User: What is the target?

Model: It is regulator of ribonuclease activity B, a protein from Pseudomonadota. The site covers part of its β-sheet, with neighbouring helices and loops.

User: Here is the target sequence: MNDDKQAIREINAVSSGDEVHVILHYLYVPSNEVANQISKDLKQRGFQVEERLGADCENWLVLAKHNAVPTEELIASVRQSLEEMMDSVGGEYDGWEAEMPDRDGNPPRLQ

And the starting nanobody: QVQLVESGGGLVQPGRSLRLSCAASGYGAGSWTRAWYRQAPGKQRELVASIKGSGSAKYADSVKGRFTISRDNGKNTVYLQMNSLKPEDTAVYYCNVYGRDYWGQGTQVTVSS

The predicted pose of the binder on its target:
């Protein structure tokens, strides 16, 4: 989706714009074997990876985590790379989220 | 993390309708596939319906033809319209991103005379 710029703007409105965040990318793949293959590739790229079978037993969530400043350049580069990876294995890239610090008086942007 | 808050539950008579809402908050961009689950007392949580960002939806056999999942991407909200409710639909209903293992409090639906 083309909402990355807006999300980054919202993050920058509540943080300094140079803070490192935990960023989570949501990938869905059609089999356990593909999930295992993708997980190894993602770990070699420096991601922490979690895999989960979906409740209908048809999709695996591969959750890729890394620490970075969520700039437009970074997010666009990672999105393109992950979308290409998903195209090659018949998966889908569903998007990303950034964790915010737990601070007094700093509510979530999407209240 | 993206937070999901369920609402719209209540006590209703059989045959009536309820509309559940699932509002998302947090920071990120995506078309996140979302799902409704339910858990009745003494039973395991089960998938009820799911909806992709495209609007493509799937349903458990037990609710097909009675429940409709929909999404409003402008409000970051997913809905579950529950028609022709039966006592068997009594449960706590949960919303989540599909496959994610983090759960909120849910919203109670009770169908009783």
């Amino acid at each position: 989706m083309n909402d990355d710029k807006q999300a980054i703007r919202e993050i920058n409105a509540v943080s300094s714009g140079d803070e490192v965040h935990v960023i989570l990318h949501y990938l869905y793949v059609p089999s356990n074997e593909v999930a295992n293959q993708i997980s190894k590739d993602l770990k070699q790229r420096g991601f922490q990876v979690e895999e989960r079978l979906g409740a209908d037993c048809e999709n695996w969530l591969v959750l890729a985590k890394h620490n970075a400043v969520p700039t437009e350049e970074l997010i666009a580069s990672v999105r393109q790379s992950l979308e290409e990876m998903m195209d090659s294995v018949g998966g889908e890239y569903d998007g990303w989220e950034a964790e915010m610090p737990d601070r007094d008086g700093n509510p979530p942007r999407l209240q | 993390q993206v937070q999901l808050v369920e609402s719209g539950g209540g006590l209703v008579q059989p045959g009536r309708s309820l509309r559940l809402s699932c509002a998302a908050s947090g920071y990120g961009a995506g078309s996140w596939t979302r799902a409704w689950y339910r858990q009745a007392p003494g039973k395991q949580r089960e998938l009820v319906a799911s909806i992709k960002g495209s609007g493509s939806a799937k349903y458990a056999d037990s609710v097909k033809g009675r429940f409709t999942i929909s999404r409003d991407n402008g409000k970051n909200t997913v809905y579950l319209q529950m028609n022709s409710l039966k006592p068997e639909d009594t449960a706590v209903y949960y919303c989540n991103v599909y496959g994610r293992d983090y759960w909120g409090q849910g919203t109670q639906v009770t169908v009783s005379s």

How should I read the results?

Model: All structures and binding changes here are a model's predictions, not observations. Numbering runs sequentially along each chain, with no antibody scheme. Substitutions are always in the nanobody, and each round is compared with the working design, the best so far.

User: Suppose Y27V and Y98F go in together. What happens to binding?

Model: Predicted binding decreases sharply. In CDR1, Y27 lies against target E10, I11, V14 and M100; valine keeps only I11 and a backbone hydrogen bond to A98. In CDR3, phenylalanine lacks the hydroxyl of Y98, and the hydrogen bonds to target Y28, A55 and D56 disappear. Either loss could matter.

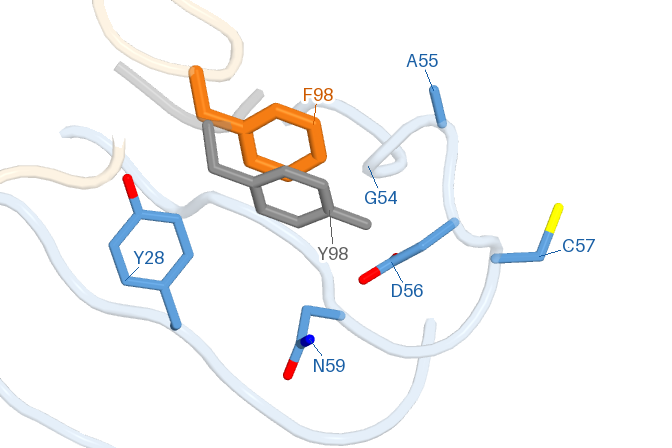
Y98F near target Y28, A55 and D56, with the old side chain gray, the new one orange and target residues blue. These views use one predicted model apiece and draw its polar contacts as dashes; a bond that most other predictions lack is treated as absent in the text.

User: Classify Y98N as affinity-enhancing, affinity-reducing or neutral.

Model: About neutral in the prediction, so Y98 stays. Asparagine loses target D56 but still touches Y28 and G54 and hydrogen-bonds to Y28 and the A55 backbone. A small polar side chain can apparently stand in for the ring.

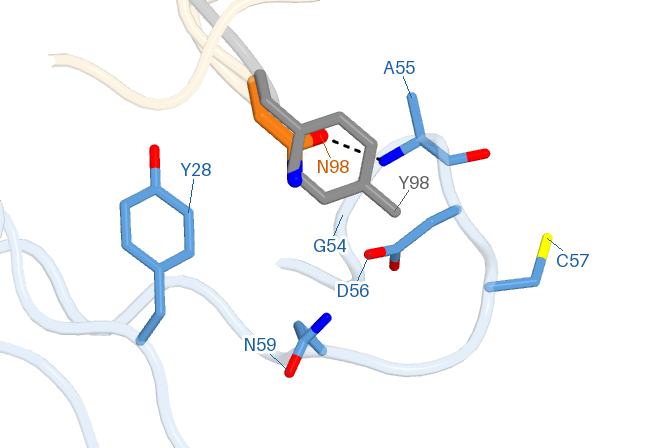
Y98N beside target Y28, G54 and A55.

User: Do A29G and Y98S compromise binding?

Model: Yes, the pair is predicted to weaken it. Without its methyl group, CDR1 position 29 stops touching target D3, D4 and W96, though its backbone bond to W96 survives. S98 leaves the target's G54–D56 loop for Y26 and D94, and the nanobody repositions. The two effects can't be separated.

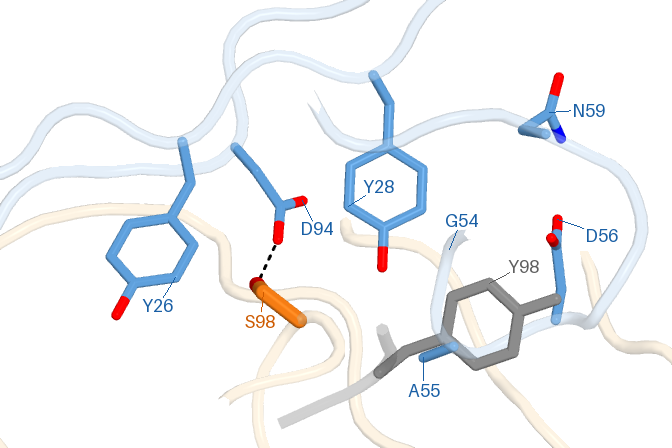
Y98S with target Y26, Y28, D56 and D94.

User: Give me a call on G28N: keep, cut or indifferent?

Model: Cut; modelled binding worsens greatly. This CDR1 glycine only grazes target A7, W96 and E97. Asparagine adds contact with E97, which doesn't explain the drop. Perhaps the loop needs glycine's small size or backbone freedom.

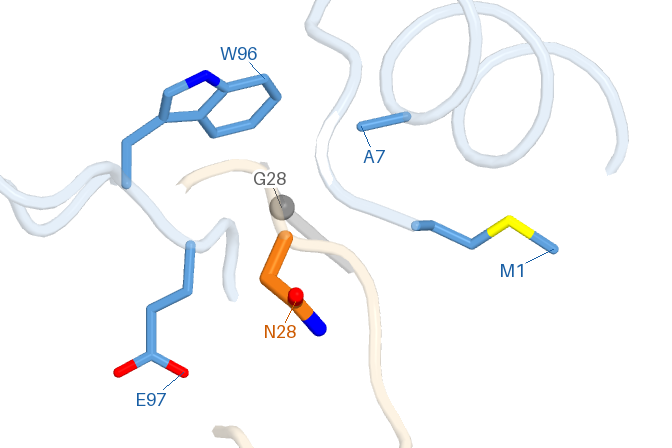
G28N near target A7, W96 and E97.

User: What happens with Y98K?

Model: Binding is expected to fall steeply. Lysine forms a salt bridge with target D56 but gives up tyrosine's hydrogen bonds to Y28 and A55. The nanobody moves, and its framework L47 loses target A55. An opposite charge seems a poor substitute for fitting this loop.

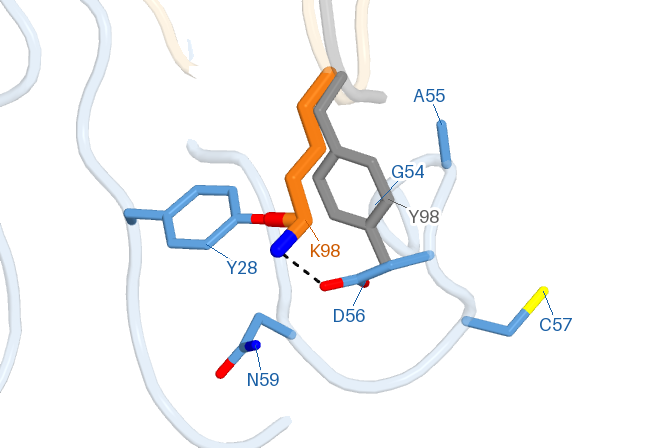
Y98K with target Y28, A55 and D56.

User: How would you classify A29L with R100G?

Model: Strongly affinity-reducing, by prediction. No reliable bound arrangement emerges, so the new contacts are unknown. Leucine may crowd the spot A29 fills beside target D3, D4 and W96, while glycine removes the CDR3 arginine that touches target Y26 and pairs with E97.

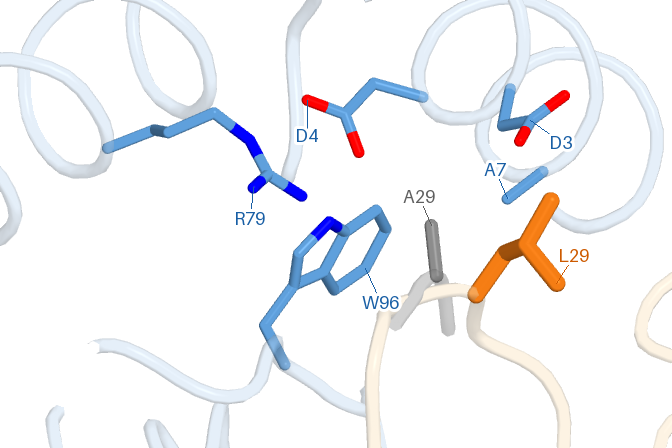
A29L among target D3, D4 and W96.

User: Does G28S compromise binding?

Model: Yes, heavily, in the model. Serine only brushes target A7, E10, W96 and E97, yet contacts vanish elsewhere: nanobody A29 with target D4, Y98 with the A55 backbone, and R100 with Y26. As with asparagine, a side chain here may disturb how CDR1 sits.

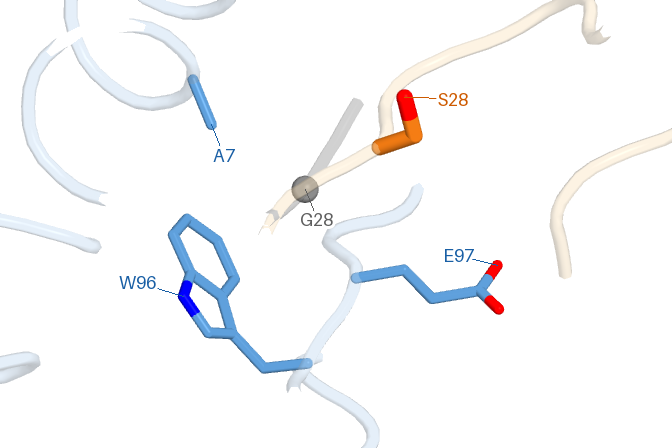
G28S beside target A7, W96 and E97.

User: Keep, cut or indifferent on Y98Q with G99E?

Model: Cut; predicted binding worsens. Q98 turns toward target Y26 and D94. E99, replacing a CDR3 glycine that hardly meets the target, takes over contacts with Y28, G54 and A55. Meanwhile nanobody L47, K52 and V97 each lose a contact, which may outweigh that exchange.

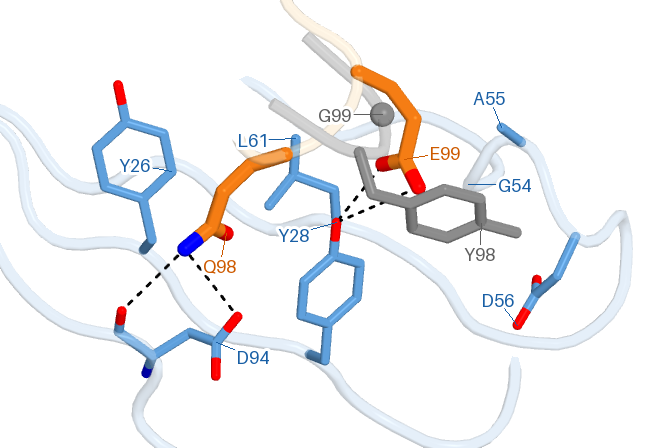
Y98Q and G99E with target Y26, Y28, A55 and D94.

User: What happens if K52R accompanies Y98K?

Model: Computed binding decreases. In CDR2, arginine preserves lysine's salt bridge to target E92. K98 again pairs with target D56 and loses G54 and A55, but now retains the backbone bond to Y28. The drop is milder than with Y98K alone, so the arginine may cushion it.

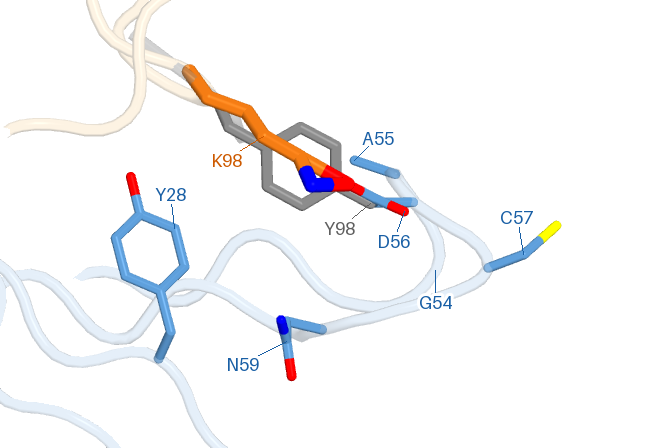
Y98K near target Y28, G54 and D56.

User: Classify Y27Q with Y98H.

Model: Predicted to be strongly affinity-reducing. Q27 touches only target M100, losing the helix and the backbone bond to A98. H98 touches only target Y28, and the nanobody settles differently. Both tyrosines seem poorly replaced, but their shares of the loss are unknown.

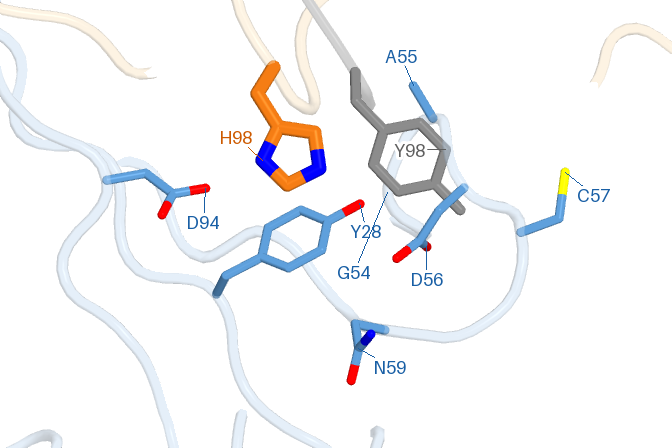
Y98H with target Y28, A55 and D56.

User: Do S31P and T33Q compromise binding?

Model: No, they bring a predicted improvement and enter the working design. Both lie in CDR1. Proline has no amide hydrogen and rests against target D94 without serine's backbone bond, while neighbouring W32 picks up backbone bonds to D94. Q33 trades threonine's side-chain bond to D94 for bonds to target N59 and E92 and contact with Y28, although nanobody K52 loses its bridge to E92. Longer polar reach and a stiffer loop could both help.

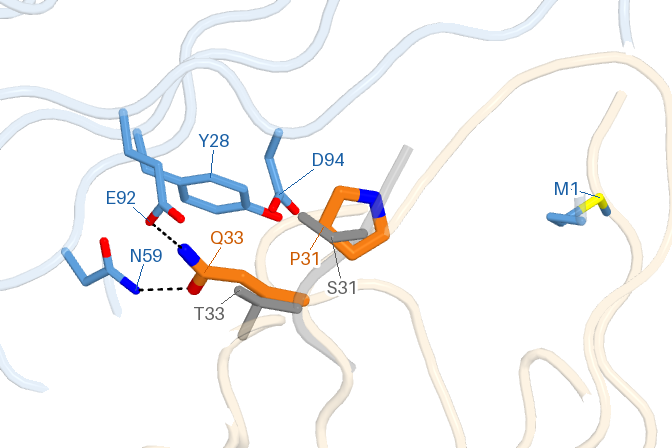
S31P and T33Q with target Y28, N59, E92 and D94.

User: Your call on G30D?

Model: Cut; modelled binding declines. This CDR1 glycine makes only glancing contacts, whereas aspartate hydrogen-bonds to the backbone of target M1 and N2. Salt bridges appear elsewhere, but nanobody W32 loses a bond to target D94 and Q33 loses its bond to E92. Those bonds to the sheet may be worth more.

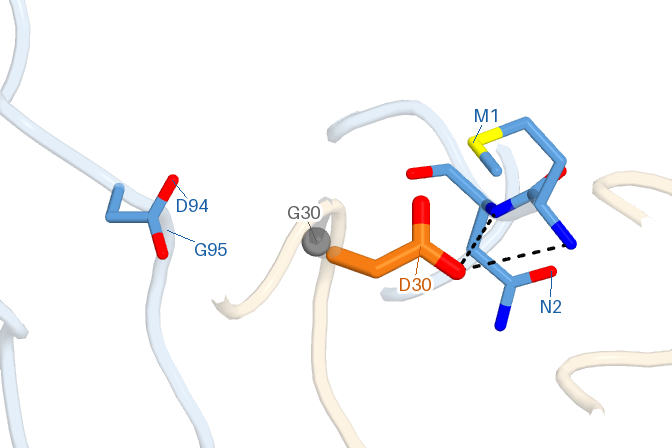
G30D near target M1, N2 and D94.

User: What happens to binding with Y102L?

Model: Predicted binding stays about level, and Y102 remains. Neither side chain at this CDR3 position contacts the target consistently, which probably explains the tolerance.

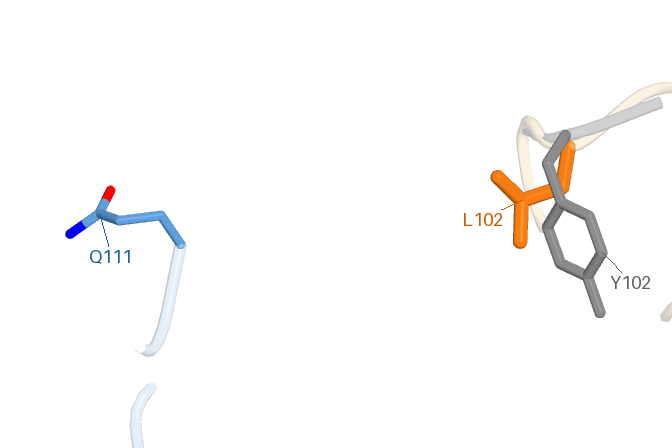
Y102L with target Q111.

User: Classify P31H with D101N.

Model: Affinity-reducing in the model. H31 restores a backbone bond to target D94, but nanobody W32 loses its backbone-to-backbone bond there. In CDR3, N101 still touches target R52 and hydrogen-bonds to it, but lacks aspartate's complementary charge. Lost rigidity or lost charge could be responsible.

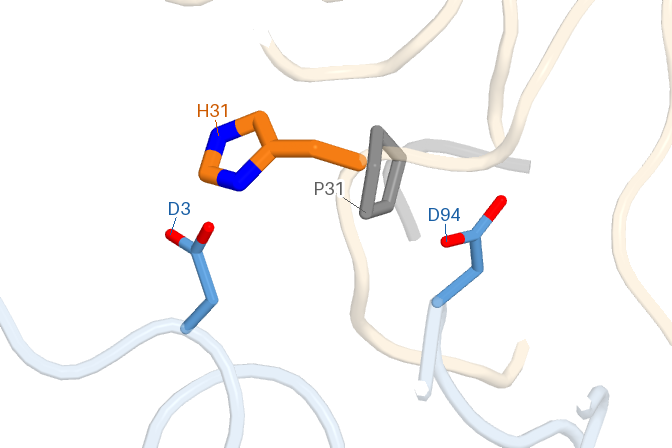
P31H near target D3 and D94.

User: Does G26Q compromise binding?

Model: No, it is predicted to improve it, and it joins the working design. The CDR1 glycine has no consistent contact, and glutamine merely skims target E97. Further along, nanobody G30 gains a backbone bond to target W96, and P31 moves from target D94 to Y26 and E97. Nanobody W32 gives up target Y26 and one bond to D94. The benefit probably comes indirectly, from reseating the loop.

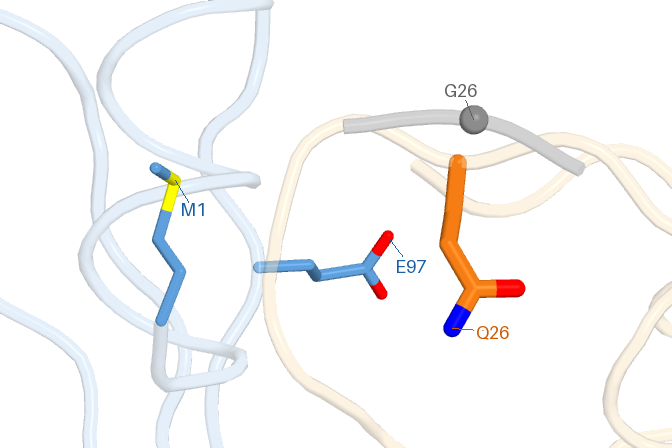
G26Q near target M1 and E97.

User: Keep, cut or indifferent on G28D with D101Y?

Model: Cut; computed binding is much worse, and no trustworthy complex emerges. Aspartate replaces a glycine already shown to be sensitive and would put negative charge near target E97. Tyrosine cannot form the salt bridge D101 makes with target R52. Either could contribute.

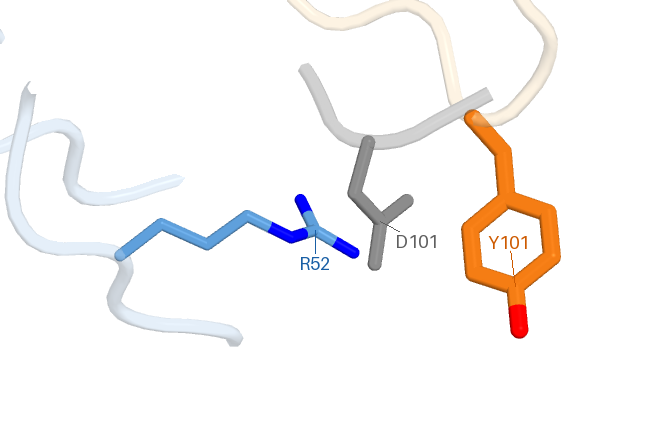
D101Y near target R52, with the variant overlaid on the earlier design's pose.

User: Which design comes out best?

Model: The one carrying G26Q, S31P and T33Q. Its interface is modelled with confidence, and it is predicted to bind far better than the start.

Its sequence is: QVQLVESGGGLVQPGRSLRLSCAASQYGAGPWQRAWYRQAPGKQRELVASIKGSGSAKYADSVKGRFTISRDNGKNTVYLQMNSLKPEDTAVYYCNVYGRDYWGQGTQVTVSS

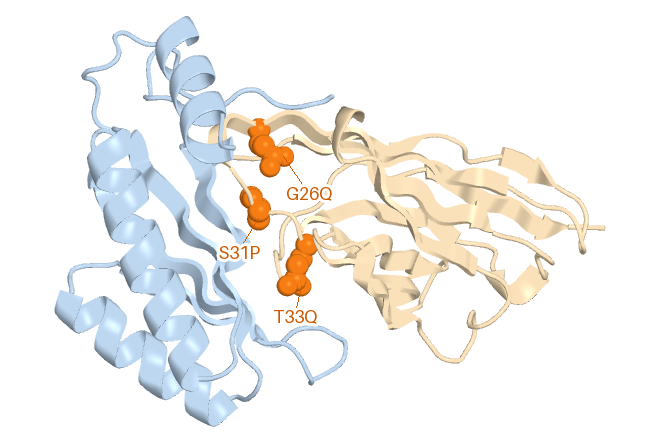
The final complex, with the target pale blue, the nanobody pale orange and side chains changed from the start as orange spheres.

User: What does this target want from a binder?

Model: The predictions favor a CDR1 whose backbone hydrogen-bonds along target D94, W96 and A98. They favor tyrosine at nanobody position 27, against target I11, V14 and M100, followed by glycine at 28, alanine at 29 and glycine at 30. Glutamine at 26 helps, as does proline at 31 combined with a glutamine at 33 that reaches target N59 and E92. Support for Y27 and A29 comes only from paired substitutions.

In CDR3, position 98 does best with tyrosine or asparagine, which touch target Y28 and hydrogen-bond to the G54–D56 loop. The best design also pairs nanobody R100 with target E97, D101 with R52, K52 with E92 and K58 with E58, though no round isolates the loss of one of these charges. Position 102 tolerates leucine.

The predictions argue against side chains at nanobody position 28, aspartate at 30 and lysine at 98. A new contact tends not to pay when existing hydrogen bonds are lost with it.